The target is L-2,4-diaminobutyric acid acetyltransferase from Gammaproteobacteria.

Target sequence: MPKSNNASDDISLIAPHAELGAEVHKLIAACPPLDTNSMYCNLLQASHFASTSVAATMDGNVVGFISGYRIPDQPDTLFVWQVAVGESARGKGLAKRMLLSILNRPDNKDIKFIHTTITPDNKASWALFESLTRKLDTQISHSVFFDEQQHFAGQHKTEMLVKVGPFKAANA

Starting minibinder sequence: QARRIRTADEIFDAVEAVKKEFAEDLGGFSDEVEDLFDELREYFLNGNDLEDMEAALAKLERFKARARRKRR

A model of the two together, with the target as the first chain:
């Protein structure tokens, strides 16, 4: 297949595969404030969840990654787990480009909602999903999902469940 | 010498202030403005160190200059 990179940055967006798992693990570890996963977790994200995840590559290196999955009891809903943009790829709008690329895959055209969790003080993540909401011409809402005391036993700030949708993936 | 270094929050708030200034005009700058804010926001998603914050500010100033020329 010829390279389809028509942007000025030479970044390719692909469904990941297991051979990328170690590189994905290294990228996540270099992207605070993300929690580091086990390498095995990243391998599963790059294999079992490949159709709902994306790797960004530049010059053969992984420079971005989103892990996501369809919520088992809500198969029209994509849960976005982690969004990672490596230092060399920042400032290119890659995070939103990666999200849209997942939605635009033929097999994902039936996705109508995105869910994610965001701590209240993570201004940049809130703004990302607000921007996505405008791009998809839809609505955004939120509610408490994992409470600091009830679920995290005081060890982590409350995570808000953020819901984007309904939308048609063709708007991606 | 005692020059205060801007925090990531202060720089993000400056970006948001520019966004507010153009809120009614997003239709007039909509795609280009959205692309710019997509780019700027990314410096704050992961690892927003001083170098990232300075890059974001430089990009914002270039945008403001370009937006003023387009309005004329």
């Amino acid at each position: 297949m010829p390279k389809s990179n028509n942007a000025s940055d030479d970044i390719s967006l692909i469904a990941p595969h297991a051979e990328l798992g170690a590189e994905v693990h290294k990228l996540i570890a270099a992207c605070p404030p993300l929690d580091t996963n086990s390498m095995y977790c990243n391998l599963l994200q790059a294999s079992h969840f490949a159709s709902t995840s994306v790797a960004a590559t530049m010059d053969g290196n992984v420079v971005g990654f989103i892990s996501g999955y369809r919520i088992p009891d809500q198969p029209d809903t994509l849960f976005v787990w982690q969004v990672a943009v490596g230092e060399s790829a920042r400032g290119k709008g890659l995070a939103k480009r990666m999200l849209l690329s997942i939605l635009n895959r033929p097999d994902n055209k039936d996705i109508k909602f995105i869910h994610t969790t965001i701590t209240p003080d993570n201004k940049a993540s809130w703004a990302l999903f607000e921007s996505l909401t405008r791009k998809l011409d839809t609505q955004i809402s939120h509610s408490v999902f994992f409470d600091e005391q009830q679920h995290f036993a005081g060890q982590h700030k409350t995570e808000m469940l953020v819901k984007v949708g309904p939308f048609k993936a063709a708007n991606a | 010498q005692a020059r205060r270094i801007r925090t990531a929050d202060e720089i993000f708030d400056a970006v948001e202030a520019v966004k507010k200034e153009f809120a009614e005009d997003l239709g007039g700058f909509s795609d280009e403005v959205e692309d710019l804010f997509d780019e700027l926001r990314e410096y704050f998603l992961n690892g927003n160190d001083l170098e990232d914050m300075e890059a974001a500010l430089a990009k914002l100033e270039r945008f403001k200059a370009r937006a003023r020329r387009k309005r004329r």

Every structure and outcome here is a computational prediction, and none comes from an assay.

Problem: With the starting design as the template, what follows from the binder edits E42D, L45P, G47K and E51D?

Solution: Computed binding goes down sharply, and no reliable pose emerges. In the template, E42 of helix 2 hydrogen-bonds to the target backbone from G91 through A95, while L45 rests against target A124, S125 and L128. Aspartate may be too short to reach that backbone, and proline tends to break helices, but the combined edits prevent blaming either alone.

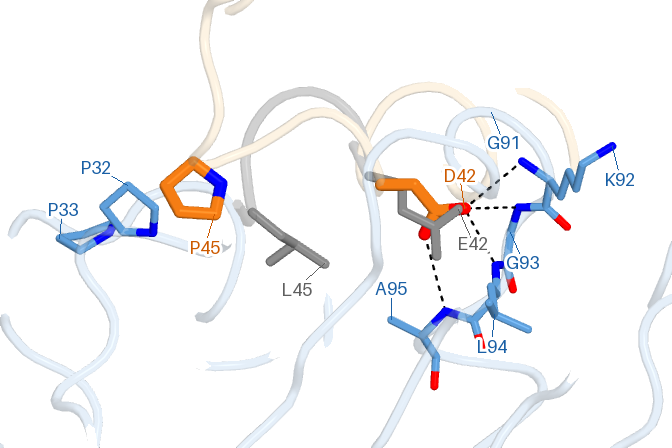
E42D and L45P near target P32, P33 and G91 to A95, with old side chains gray, new ones orange and target residues blue. Dashes in these pictures mark polar contacts in a single prediction; the discussion ignores those that don't recur across predictions.

Problem: How does a variant with F12L, R41K, L45N and D52N fare?

Solution: It ranks far lower, with no dependable placement on the target. Binder F12, R41 and L45 together cover the target helix between K123 and L128, and D52 forms a salt bridge with target R90. A polar asparagine probably suits the greasy patch under L45 poorly, although any of the edits could contribute.

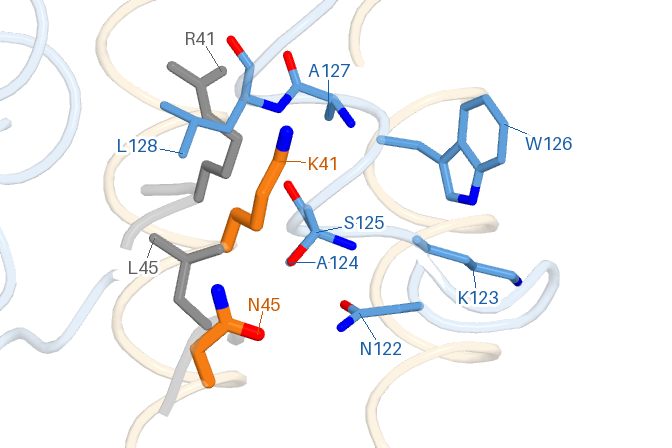
L45N and R41K beside target N122 to L128, with the variant laid onto the template's pose.

Problem: What does E39L, in binder helix 2, do on its own?

Solution: The variant is much less likely to bind, by the model, which cannot settle on a pose. Binder E39 lies against target G91 and K92. An acid may suit this loop and its lysine better than a hydrocarbon does, though E39 makes no salt bridge there.

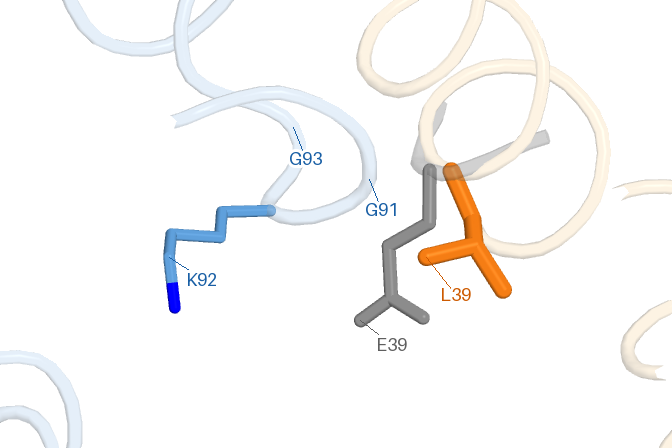
E39L next to target G91, K92 and G93, superimposed on the template's pose.

Problem: One helical turn along, what is the effect of Y43E?

Solution: The modelled interface deteriorates. The binder's tyrosine covers target R90 and G91, whereas glutamate touches only R90. Binder E34 also loses its hydrogen bond to target S131, and binder L45 leaves target L128. A broad ring seems more useful here than a charge opposite to the arginine's.

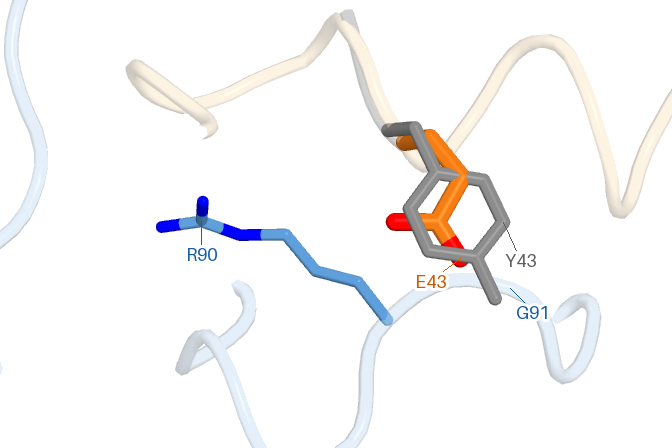
Y43E with target R90 and G91.

Problem: What happens when F12K, R41Y, E42T and L45P are combined?

Solution: The edits are expected to reduce affinity greatly, and the complex has no trustworthy pose. They replace the binder's F12, R41 and L45 on the target helix around A124, along with E42 at the loop around G93. Threonine probably cannot reproduce glutamate's backbone hydrogen bonds, and proline may distort helix 2, but their shares cannot be separated.

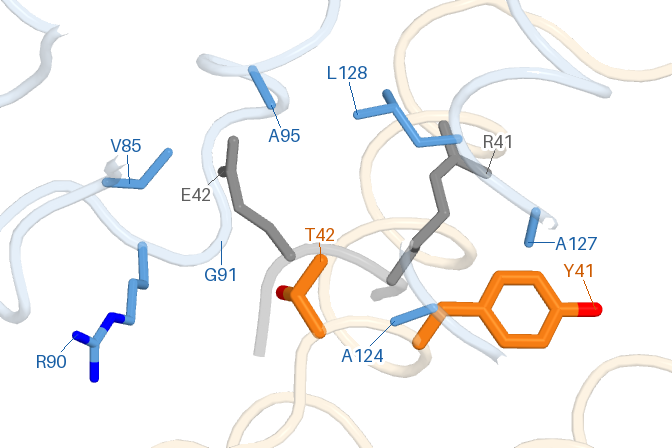
E42T and R41Y on the template's pose, among target V85, R90, G91, A95, A124, A127 and L128.

Problem: How does the template respond to D38Q in helix 2?

Solution: Computed binding falls steeply, leaving no credible pose. Binder D38 forms a salt bridge with target K96 and a hydrogen bond with target S131. Glutamine can still hydrogen-bond, but it is longer and neutral, which suggests that charge, reach or both matter here.

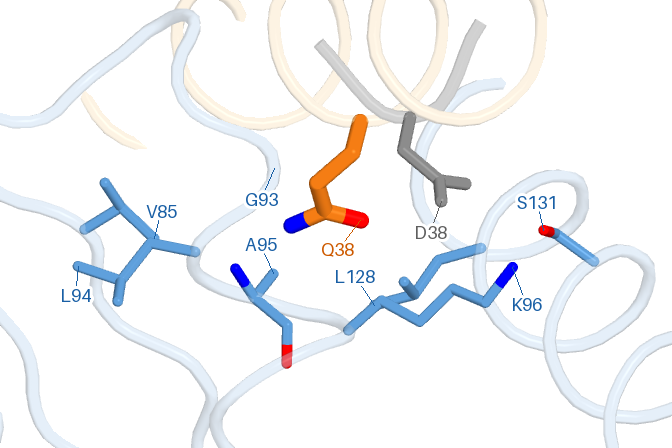
D38Q near target K96 and S131, with the variant laid onto the template's pose.

Problem: What comes of K59R, which keeps a positive charge in binder helix 3?

Solution: This variant ranks lower. The lysine donates a hydrogen bond to the backbone of target G91, which arginine only grazes. Binder D9 gains a salt bridge to target K123, but binder R41 and L45 lose contact with target A124 and L128, respectively. The bulkier arginine may shift how the binder sits.

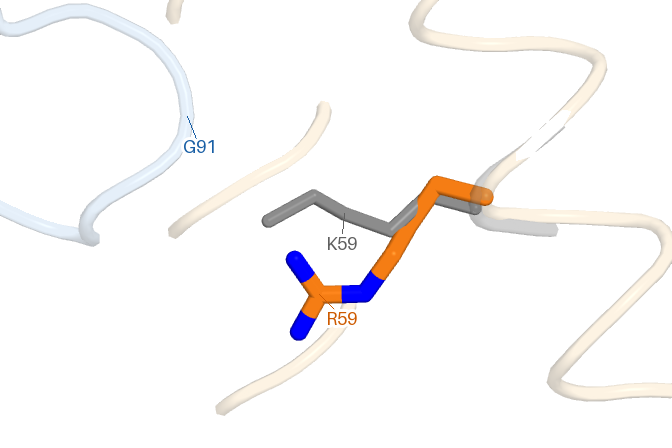
K59R beside target G91.

Problem: What does N48S do in the loop after binder helix 2?

Solution: The modelled interface improves, and this variant becomes the template. Neither side chain touches the target consistently here, so direct contacts do not explain the gain. The backbone of neighbouring G47 acquires a hydrogen bond to target R90, hinting that serine lets the loop settle differently. The gain comes even though binder E34 loses target S131, and binder R41 leaves target A124 and L128 while nearing the like-charged R134.

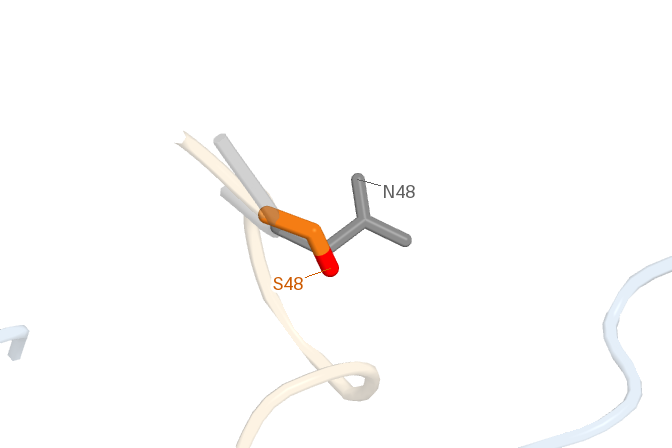
N48S, with no target residue close enough to be drawn.

Problem: With S48 in place, what is the outcome of D38R?

Solution: The model finds binding far less likely and offers no convincing pose. The binder's aspartate pairs with target K96 and S131, and arginine would bring a long, positive side chain up to that lysine. Together with D38Q, this points to a need for a short acid.

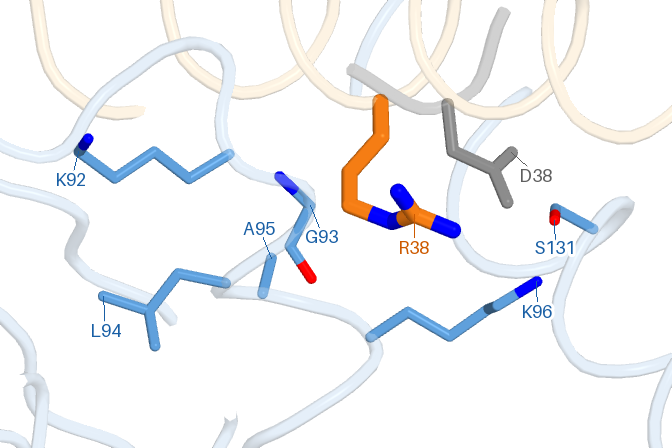
D38R overlaid on the template's pose, near target K92 to K96 and S131.

Problem: How do K19A, N46M, D49S and R72Q perform together?

Solution: They are expected to enhance affinity, and all are carried into the new template. Binder N46 hydrogen-bonds to the backbone of target V83 and V85; methionine gives up those bonds but nestles against target C31, V83, A84, V85 and R90, a largely nonpolar site. K19A removes a positive charge near target R134, and D49S a negative one near target E87. Binder position 72 makes no lasting contact either way.

Elsewhere, binder F29 now meets target R134 and binder E34 engages target K96 and S131, while binder G47 loses its backbone hydrogen bonds to the target. Better packing and less repulsion are both plausible causes, but no edit is tested alone.

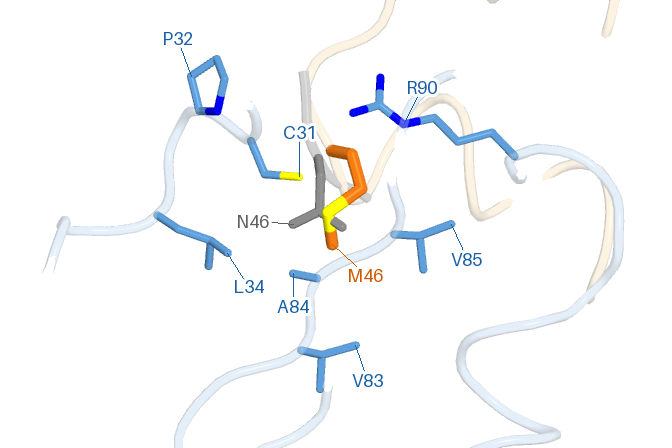
N46M among target C31, P32, L34, V83, A84, V85 and R90.

Problem: What does R41W do to helix 2 of this template?

Solution: The modelled interface deteriorates badly. Binder R41 lies across target A127 and L128, despite the nearby positive charge of target R134. Tryptophan keeps only A127. Binder L45 also comes off L128, binder F29 leaves R134, and binder E34 loses its salt bridge to target K96. The rigid ring probably fits this helix less well than arginine's flexible stem.

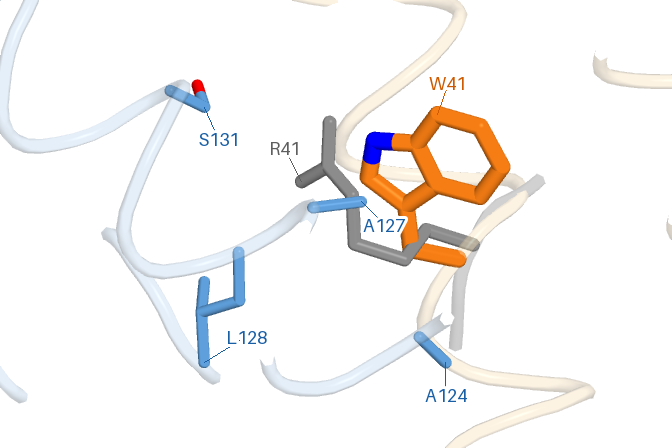
R41W facing target A124, A127, L128 and S131.

Problem: How does the binder edit Y43L compare with the template?

Solution: Computed binding goes down. Leucine still touches target R90 and G91, but binder F29, E34 and R41 lose contacts with target R134, K96 and L128, respectively. Since glutamate also falls short here, tyrosine's size and flat shape may help seat the whole binder.

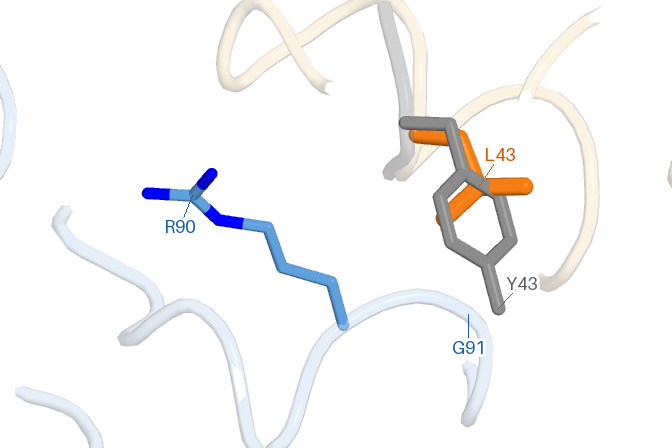
Y43L against target R90 and G91.

Problem: What is the result of R41Y by itself?

Solution: The variant is less likely to bind, by the model, though the drop is smaller than with tryptophan. Tyrosine likewise keeps target A127 and loses L128, and the binder's F29 and E34 again lose their links to target R134 and K96, respectively. This time binder L45 stays on L128, which may explain the difference. Removing the like charge near R134 is apparently not enough to compensate.

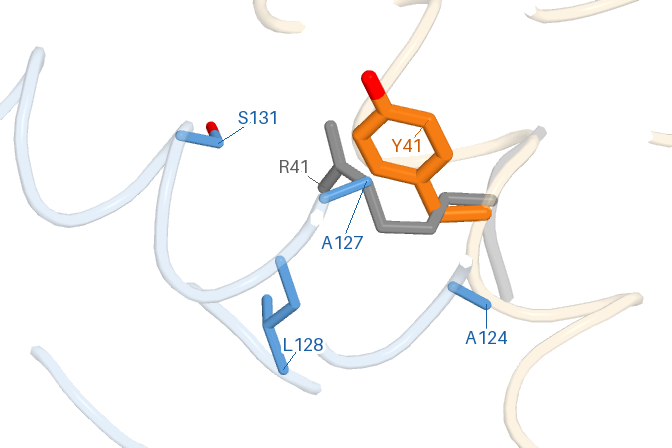
R41Y alongside target A124, A127, L128 and S131.

Problem: What follows from E39Y in binder helix 2?

Solution: It ranks far below the template. Tyrosine keeps glutamate's contacts with target G91 and K92 and adds G93, while binder R41 regains target A124. These contacts do not account for the loss. As leucine also fares poorly here, the acid itself may be what counts.

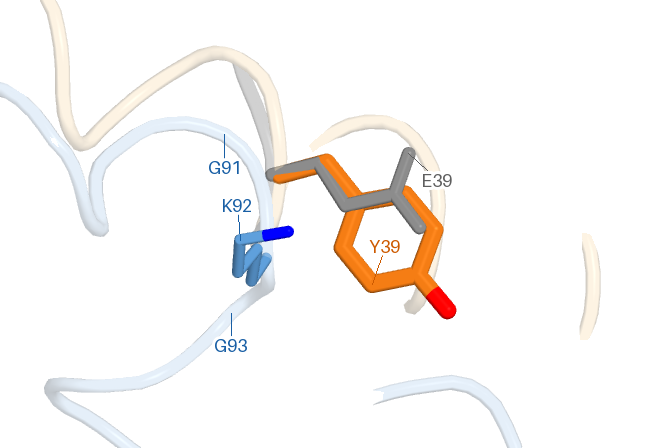
E39Y beside target G91, K92 and G93.

Problem: How does a variant carrying F12Y, E39D, R41G and S48G fare?

Solution: A large reduction in affinity is predicted. Binder D39 stays on target G91 and K92 and gains a hydrogen bond to the G93 backbone. However, Y12 loses phenylalanine's contact with target A124, G41 gives up target A127 and L128, and G48 lacks the hydrogen bond that S48 makes to target R90 in this template. Glycine may also loosen helix 2, but no single cause is isolated.

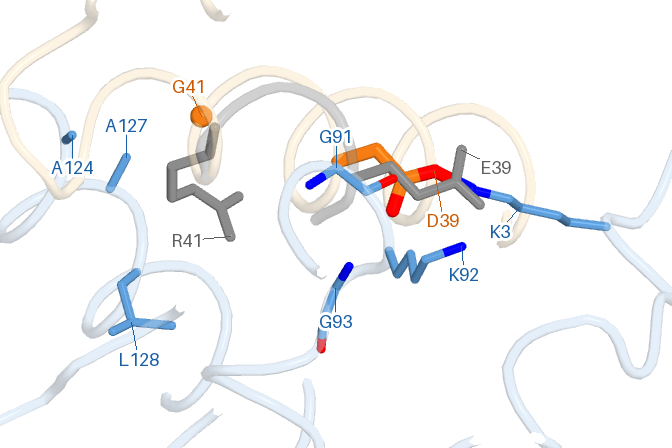
E39D and R41G with target K3, G91 to G93, A124, A127 and L128.

Problem: What do D38S, E39S, R41Y and F44Y do in combination?

Solution: Computed binding drops heavily, and no pose is well supported. The serines remove the binder's acids beside target K96 and K92, and R41Y is already unfavorable alone. Binder F44 only brushes target A124. The lost charges are a likely contributor, though the combination leaves this uncertain.

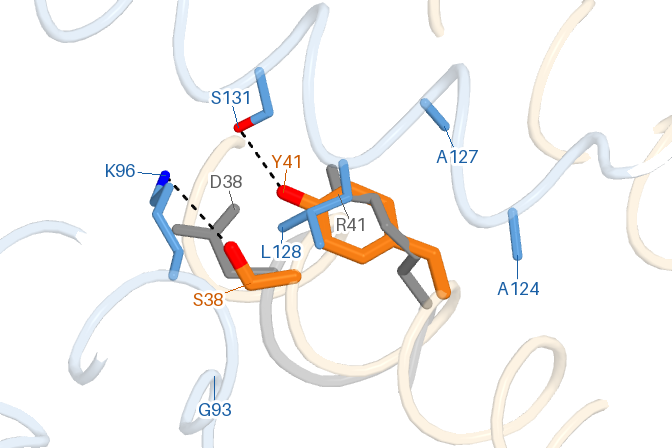
R41Y and D38S laid onto the template's pose, near target G93, K96, A124, A127, L128 and S131.

The best design overall carries K19A, N46M, N48S, D49S and R72Q. It ranks far higher than the starting design, and its interface is predicted with confidence.

Final sequence: QARRIRTADEIFDAVEAVAKEFAEDLGGFSDEVEDLFDELREYFLMGSSLEDMEAALAKLERFKARARRKRQ

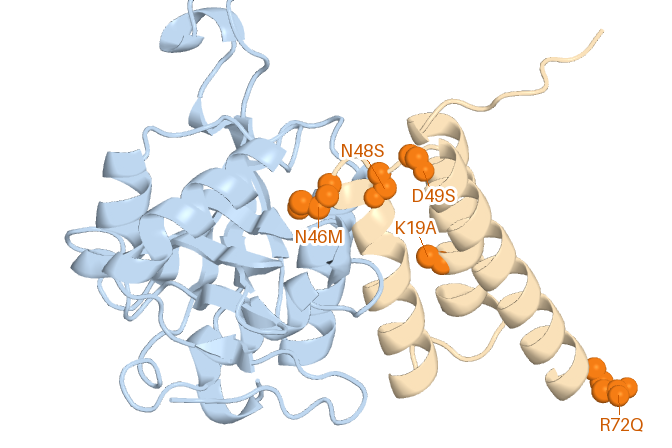
The whole final complex, with the target pale blue, the binder pale orange and side chains that differ from the start as orange spheres.

The predictions favor a binder whose helix 2 spans the target's R90 to K96 segment and its helix from K123 to R134. Single edits support a short acid at binder position 38 for target K96 and S131, glutamate at 39 beside target K92, a long, flexible arginine at 41 over target A127 and L128, and tyrosine at 43 over target R90 and G91. They also prefer lysine to arginine at 59, and serine to asparagine at 48.

Binder E42, which grips the target backbone, and the nonpolar F12 and L45 beside target A124 look important, but they are changed only alongside other residues. The same caution applies to methionine at 46 and to removing like charges near target R134 and E87. The model disfavors losing the acids at 38 and 39, placing aromatic rings at 41 or shrinking the side chain at 43, and proline or glycine within helix 2 appears only in variants that rank far lower.